The target was a toxin from Actinomycetes, possibly a single domain of it.

Target sequence: MAIEYTESAAKHGLTQPEATHVMLNYRWKVEKFGEPRLPGLPAPDLYIGASPSGQMLEVMSYRQEPRDLVIFHVMPLRTKIRNQALDELERRSNQQ

Starting nanobody, numbered sequentially along the chain: QVQLQESGGGLVQAGGSLRLSCAASGSTLRNDIFGWYRQAPGKQREFVAISIARSIKYAGSVKGRFTISRDNAKNTVYLQMNSLEPEDTAVYYCNVLFSLDGYWGQGTQVTVSA

Every structure and binding outcome described here came from computation, and none from measurement.

## Variant 1

Replacing Ser27 with Asp, Asp32 with Ser and Asn95 with Thr was judged unfavorable for predicted binding. In CDR1, Asp32 had hydrogen-bonded to the backbone of target Glu7 and Ser8, whereas the shorter, uncharged Ser only grazed target Thr6. Asp27 found no lasting partner, and Thr95 settled against target Leu38. The lost hydrogen bonds were a plausible cause, though no replacement was tested alone. The starting sequence remained the working design.

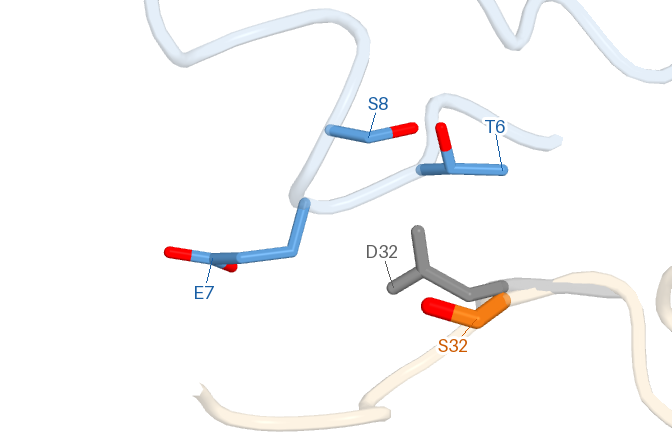
Asp32 to Ser beside target Thr6, Glu7 and Ser8, with the old side chain gray, the new one orange and target residues blue. Dashes in these pictures mark polar contacts in a single prediction; the discussion ignores those that don't recur across predictions.

## Variant 2

Ala53 to Gly, Phe98 to Tyr and Ser99 to Asp together improved predicted affinity. In CDR3, Ser99 had hydrogen-bonded to target Lys11; Asp formed a salt bridge there and added a hydrogen bond to target His73. Tyr98 kept contact with target Ser8 but not Glu7, and Gly53 in CDR2 gave up most of the contact with target Glu4. The new charge pair probably helped, and all three replacements entered the working design.

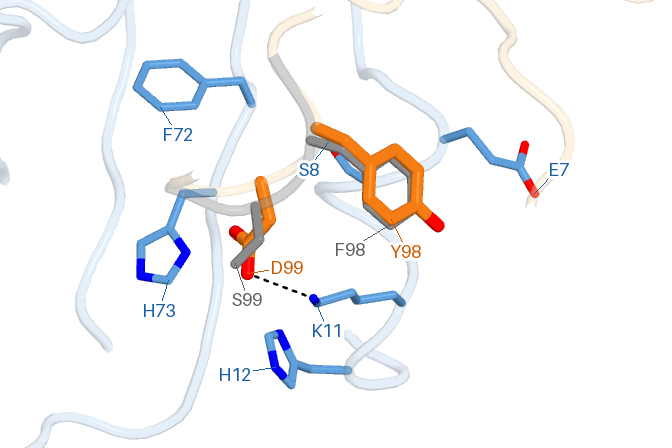
Ser99 to Asp and Phe98 to Tyr, with target Glu7, Ser8, Lys11 and His73.

## Variant 3

With Leu97 changed to Phe, modelled binding deteriorated sharply against the working design. This CDR3 leucine had rested against target Arg37, Leu38 and Phe72. Phe exchanged Leu38 for Leu41, and binder Ser55 lost its hydrogen bond to target Asp68. The rigid ring may have fitted poorly enough to disturb other contacts, and Leu was retained.

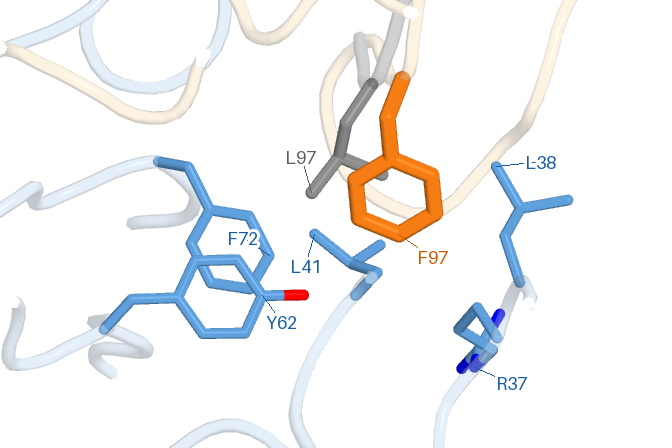
Leu97 to Phe among target Arg37, Leu38, Leu41 and Phe72.

## Variant 4

Asp99 to His was assessed for its predicted effect on binding and proved strongly unfavorable. His kept the backbone hydrogen bond to target Ser8 and still touched Lys11, but lost both the salt bridge and the bond to target His73. This suggested that filling the space could not substitute for a carboxylate. Asp stayed.

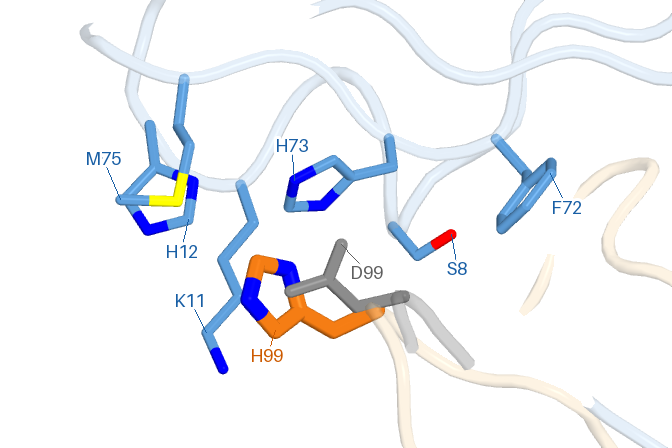
Asp99 to His near target Ser8, Lys11 and His73.

## Variant 5

Asp99 to Gln greatly weakened predicted affinity. The longer, neutral amide hydrogen-bonded to target Lys11 but could not form a salt bridge, and contact with target His73 disappeared. Polarity alone seemed insufficient, so the working design kept Asp.

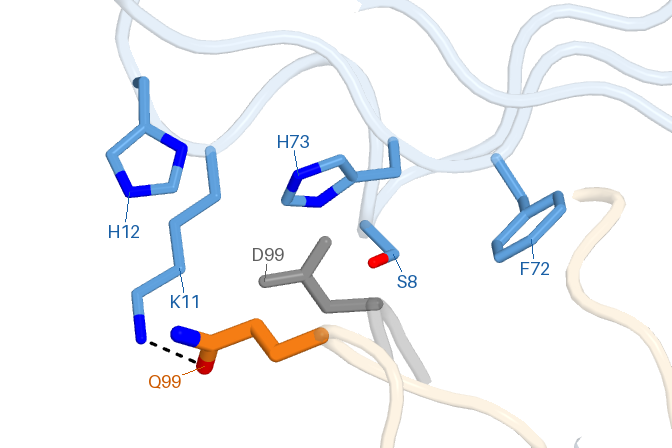
Asp99 to Gln near target Ser8, Lys11 and His73.

## Variant 6

When Asp32 became Glu, computed binding improved over the working design. Both acids lay against target Thr6 and hydrogen-bonded to the Glu7 and Ser8 backbone and to the Ser8 side chain. Backbone NH groups at the start of a helix are good partners for a carboxylate, and the extra methylene may have eased its approach. The contacts did not establish this, since the only addition was binder Ile50 meeting target Gly40. Glu32 was carried forward.

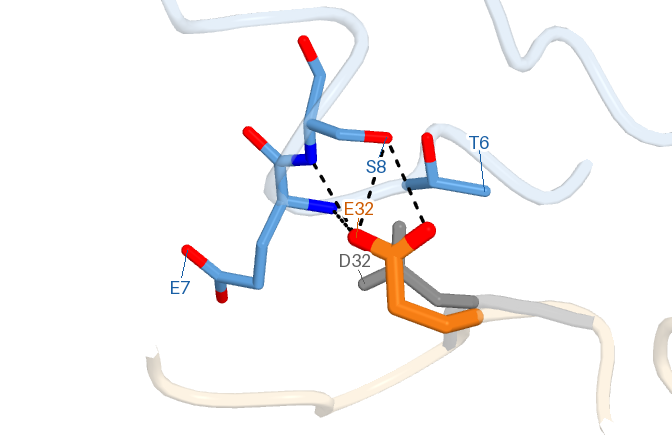
Asp32 to Glu beside target Thr6, Glu7 and Ser8.

## Variant 7

The combination of Arg30 to Ala, Ser55 to Lys and Asp99 to Gln received a strongly unfavorable binding prediction. Ala30 scarcely reached target Glu7, which Arg had contacted, and Lys55 lost the hydrogen bond to target Asp68. Gln99 kept only a contact with target Lys11. Because Gln99 had been costly alone, the other two replacements could not be judged, and none was kept.

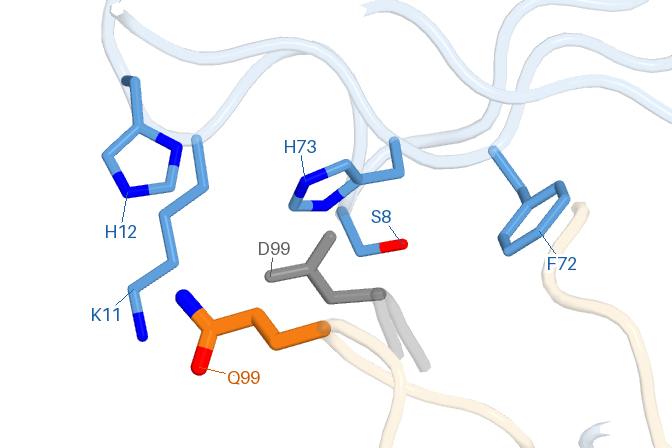
Asp99 to Gln with target Ser8, Lys11 and His73.

## Variant 8

Leu29 to Ile, Glu32 to Asp and Tyr98 to Trp left predicted affinity about as it was. Binder residue 29 made no lasting target contact in either form, and Asp32 preserved the hydrogen bonds of Glu. The larger Trp98 reached target Glu7 as well as Ser8. A gain elsewhere may have offset the return to Asp, but the effects were inseparable. The working design was unchanged.

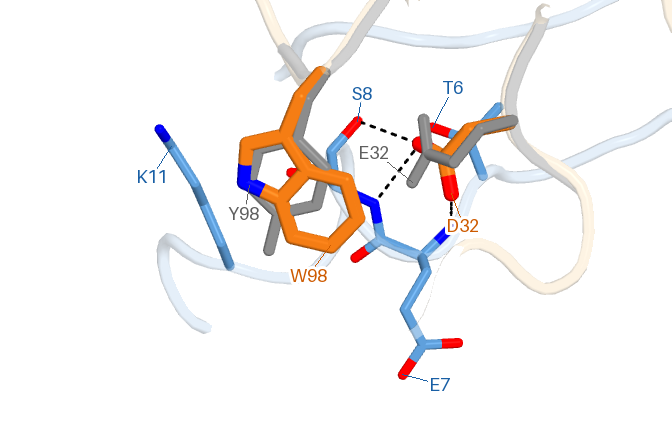
Glu32 to Asp and Tyr98 to Trp along target Thr6, Glu7 and Ser8.

## Variant 9

With Ile33 changed to Leu, modelled binding rose above that of the working design. Both isomers sat against target Tyr62 and Val70, a hydrophobic patch on the strands. Binder Asn31 gained contacts with target Glu4 and Thr6, and binder Arg54 gained a backbone hydrogen bond to target Asp68. Moving the side-chain branch away from the backbone may have let CDR1 and CDR2 settle better. Leu33 was adopted.

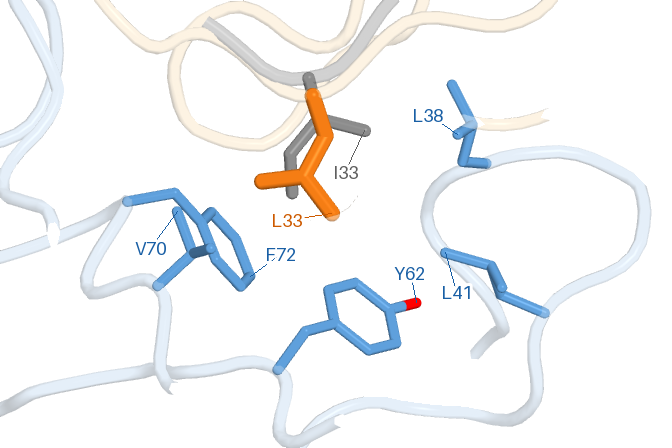
Ile33 to Leu against target Tyr62 and Val70.

## Variant 10

Ile50 to Val was evaluated next, and its predicted effect on binding was neutral. In CDR2, Ile had touched Gly40 and Leu41 in a target loop, while Val touched Leu38 and Leu41. The loop apparently accepted either branched hydrophobic residue, and Ile remained.

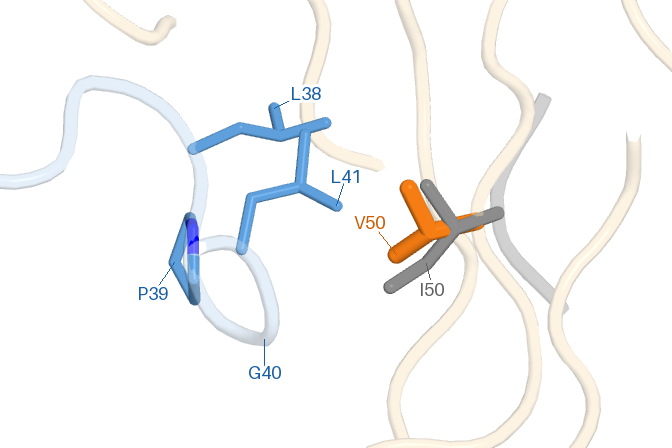
Ile50 to Val beside target Leu38, Gly40 and Leu41.

## Variant 11

Gly35 to Val, Gly53 to Asn and Asp99 to Val together lowered predicted affinity severely. The variant could not be placed reliably on the target, so its contacts were unknown. Val99 could not have maintained the salt bridge to target Lys11, and side chains at the former glycines might have crowded target Leu38 or the area around Glu4 and Val70. All three were discarded.

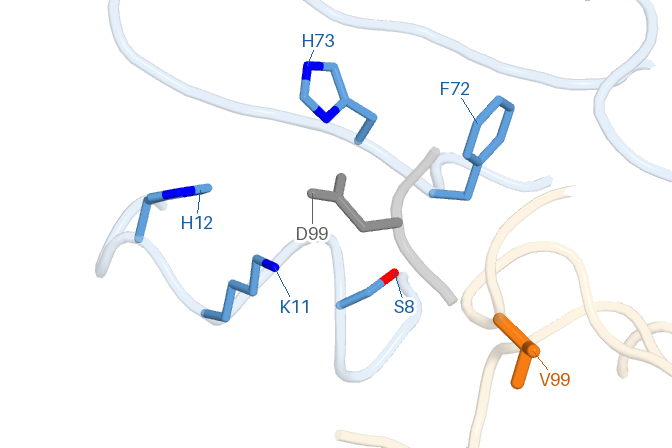
Asp99 to Val near target Lys11 and His73, with the variant laid onto the earlier design's pose.

## Variant 12

When Leu97 became Ile, computed binding fell far below that of the working design. Leu had by now been touching target Arg37, Tyr62 and Phe72; Ile kept Arg37 and gained Leu38 but lost both aromatic partners. Together with the Phe result, this suggested that shape mattered here beyond hydrophobicity. Leu was kept.

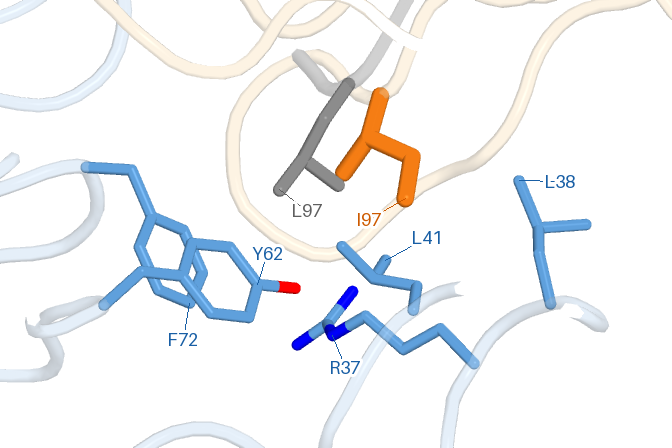
Leu97 to Ile among target Arg37, Leu38, Tyr62 and Phe72.

## Variant 13

Glu32 to Arg, Arg54 to Tyr and Tyr98 to Trp were tested jointly, and the binding prediction was strongly unfavorable. The nanobody shifted on the target. Arg32 lost the hydrogen bonds to target Glu7 and Ser8, making a backbone bond to Glu4 instead. Tyr54 added contact with target Ala2, and Trp98 with Thr6. Since Trp98 had appeared in a neutral variant, charge reversal at position 32 was a likelier cause, though unproven. The working design stood.

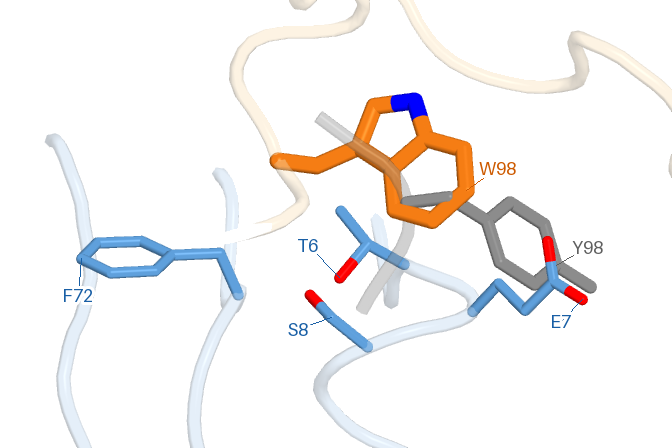
Tyr98 to Trp near target Thr6, Glu7 and Ser8, with the old binder laid onto the new pose.

## Variant 14

Asn31 to Arg, Arg54 to Gly and Asp99 to Ser markedly weakened predicted affinity. Arg31 gained a salt bridge to target Glu4 but lost the contacts of Asn with Tyr5 and Thr6. Gly54 lost the backbone bond to target Asp68. Ser99 still bonded to target Ser8 and His73 but no longer to Lys11. The new salt bridge apparently did not repay these losses, and the set was rejected.

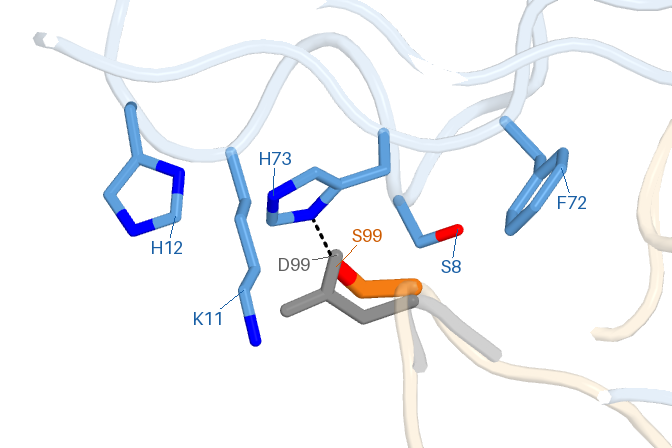
Asp99 to Ser near target Ser8, Lys11 and His73.

## Variant 15

With Ser55 changed to His, Val96 to Trp and Leu97 to Met, modelled binding deteriorated greatly. His55 lost the hydrogen bond to target Asp68, and Trp96 found no stable target contact. Met97, like Ile before it, traded target Tyr62 and Phe72 for Leu38. Any of the three could have contributed, and none was carried forward.

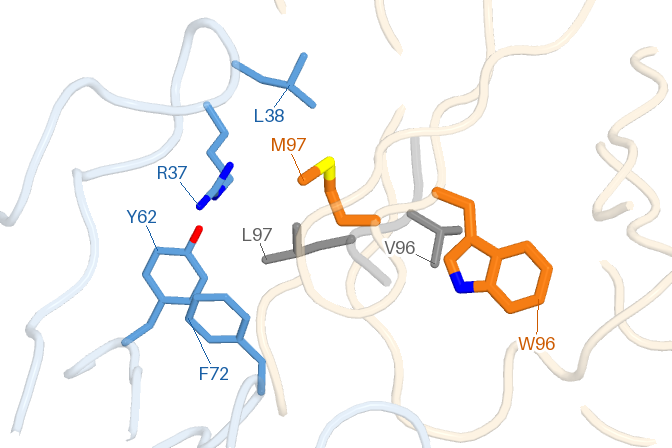
Leu97 to Met and Val96 to Trp, with target Arg37, Leu38, Tyr62 and Phe72.

## Variant 16

Asp99 to Arg was judged unfavorable for predicted binding. Arg kept the backbone bond to target Ser8, but lost the salt bridge and the His73 bond while placing a positive charge beside target Lys11. The penalty was nevertheless smaller than for His or Gln in an earlier working design, which the contacts did not explain. Asp was retained.

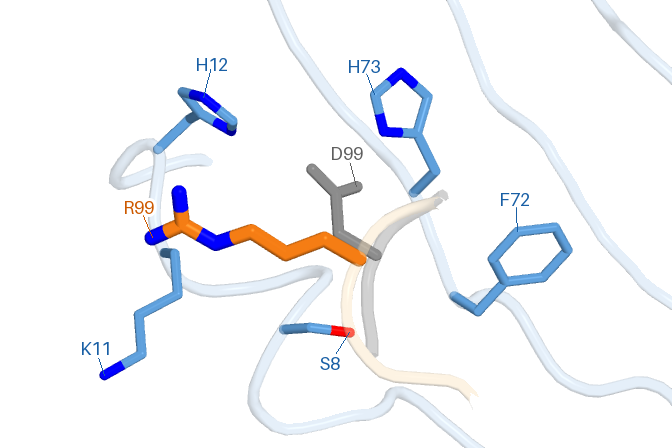
Asp99 to Arg near target Ser8, Lys11 and His73.

## The final design

Variant 9 was the best overall, with a confidently modelled interface and predicted binding far better than at the start. It carried Asp32 to Glu, Ile33 to Leu, Ala53 to Gly, Phe98 to Tyr and Ser99 to Asp.

Final sequence: QVQLQESGGGLVQAGGSLRLSCAASGSTLRNELFGWYRQAPGKQREFVAISIGRSIKYAGSVKGRFTISRDNAKNTVYLQMNSLEPEDTAVYYCNVLYDLDGYWGQGTQVTVSA

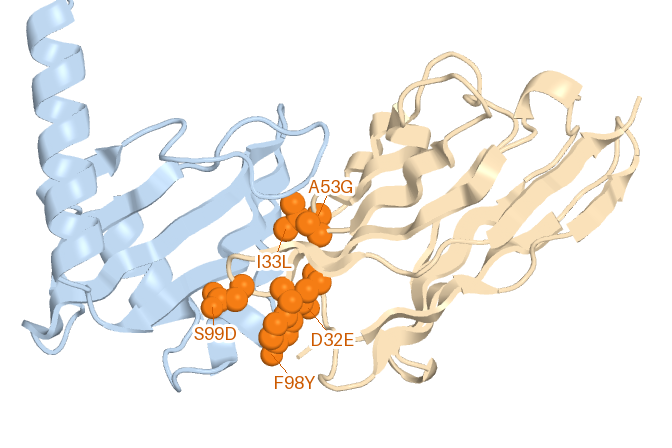
The final complex, with the target pale blue, the binder pale orange and side chains that differ from the start as orange spheres.

## What the target favored

The predictions favored two acidic anchors on the binder: Asp99 between target Lys11 and His73, and an acid at position 32, preferably Glu, against target Glu7 and Ser8. They also favored leucines at 33 and 97, facing the hydrophobic surface of target Tyr62, Val70 and Phe72. Position 50 accepted Ile or Val, and position 98 appeared to tolerate different aromatic rings. Ser55 supplied a hydrogen bond to target Asp68, although its value was never isolated.

The clearest changes to avoid, by these predictions, were removing the carboxylate at 99 and putting Phe or Ile at 97. Removing the acid at 32 or enlarging Gly35, Gly53 or Ser55 also accompanied weaker predicted binding, but was only tested alongside other replacements.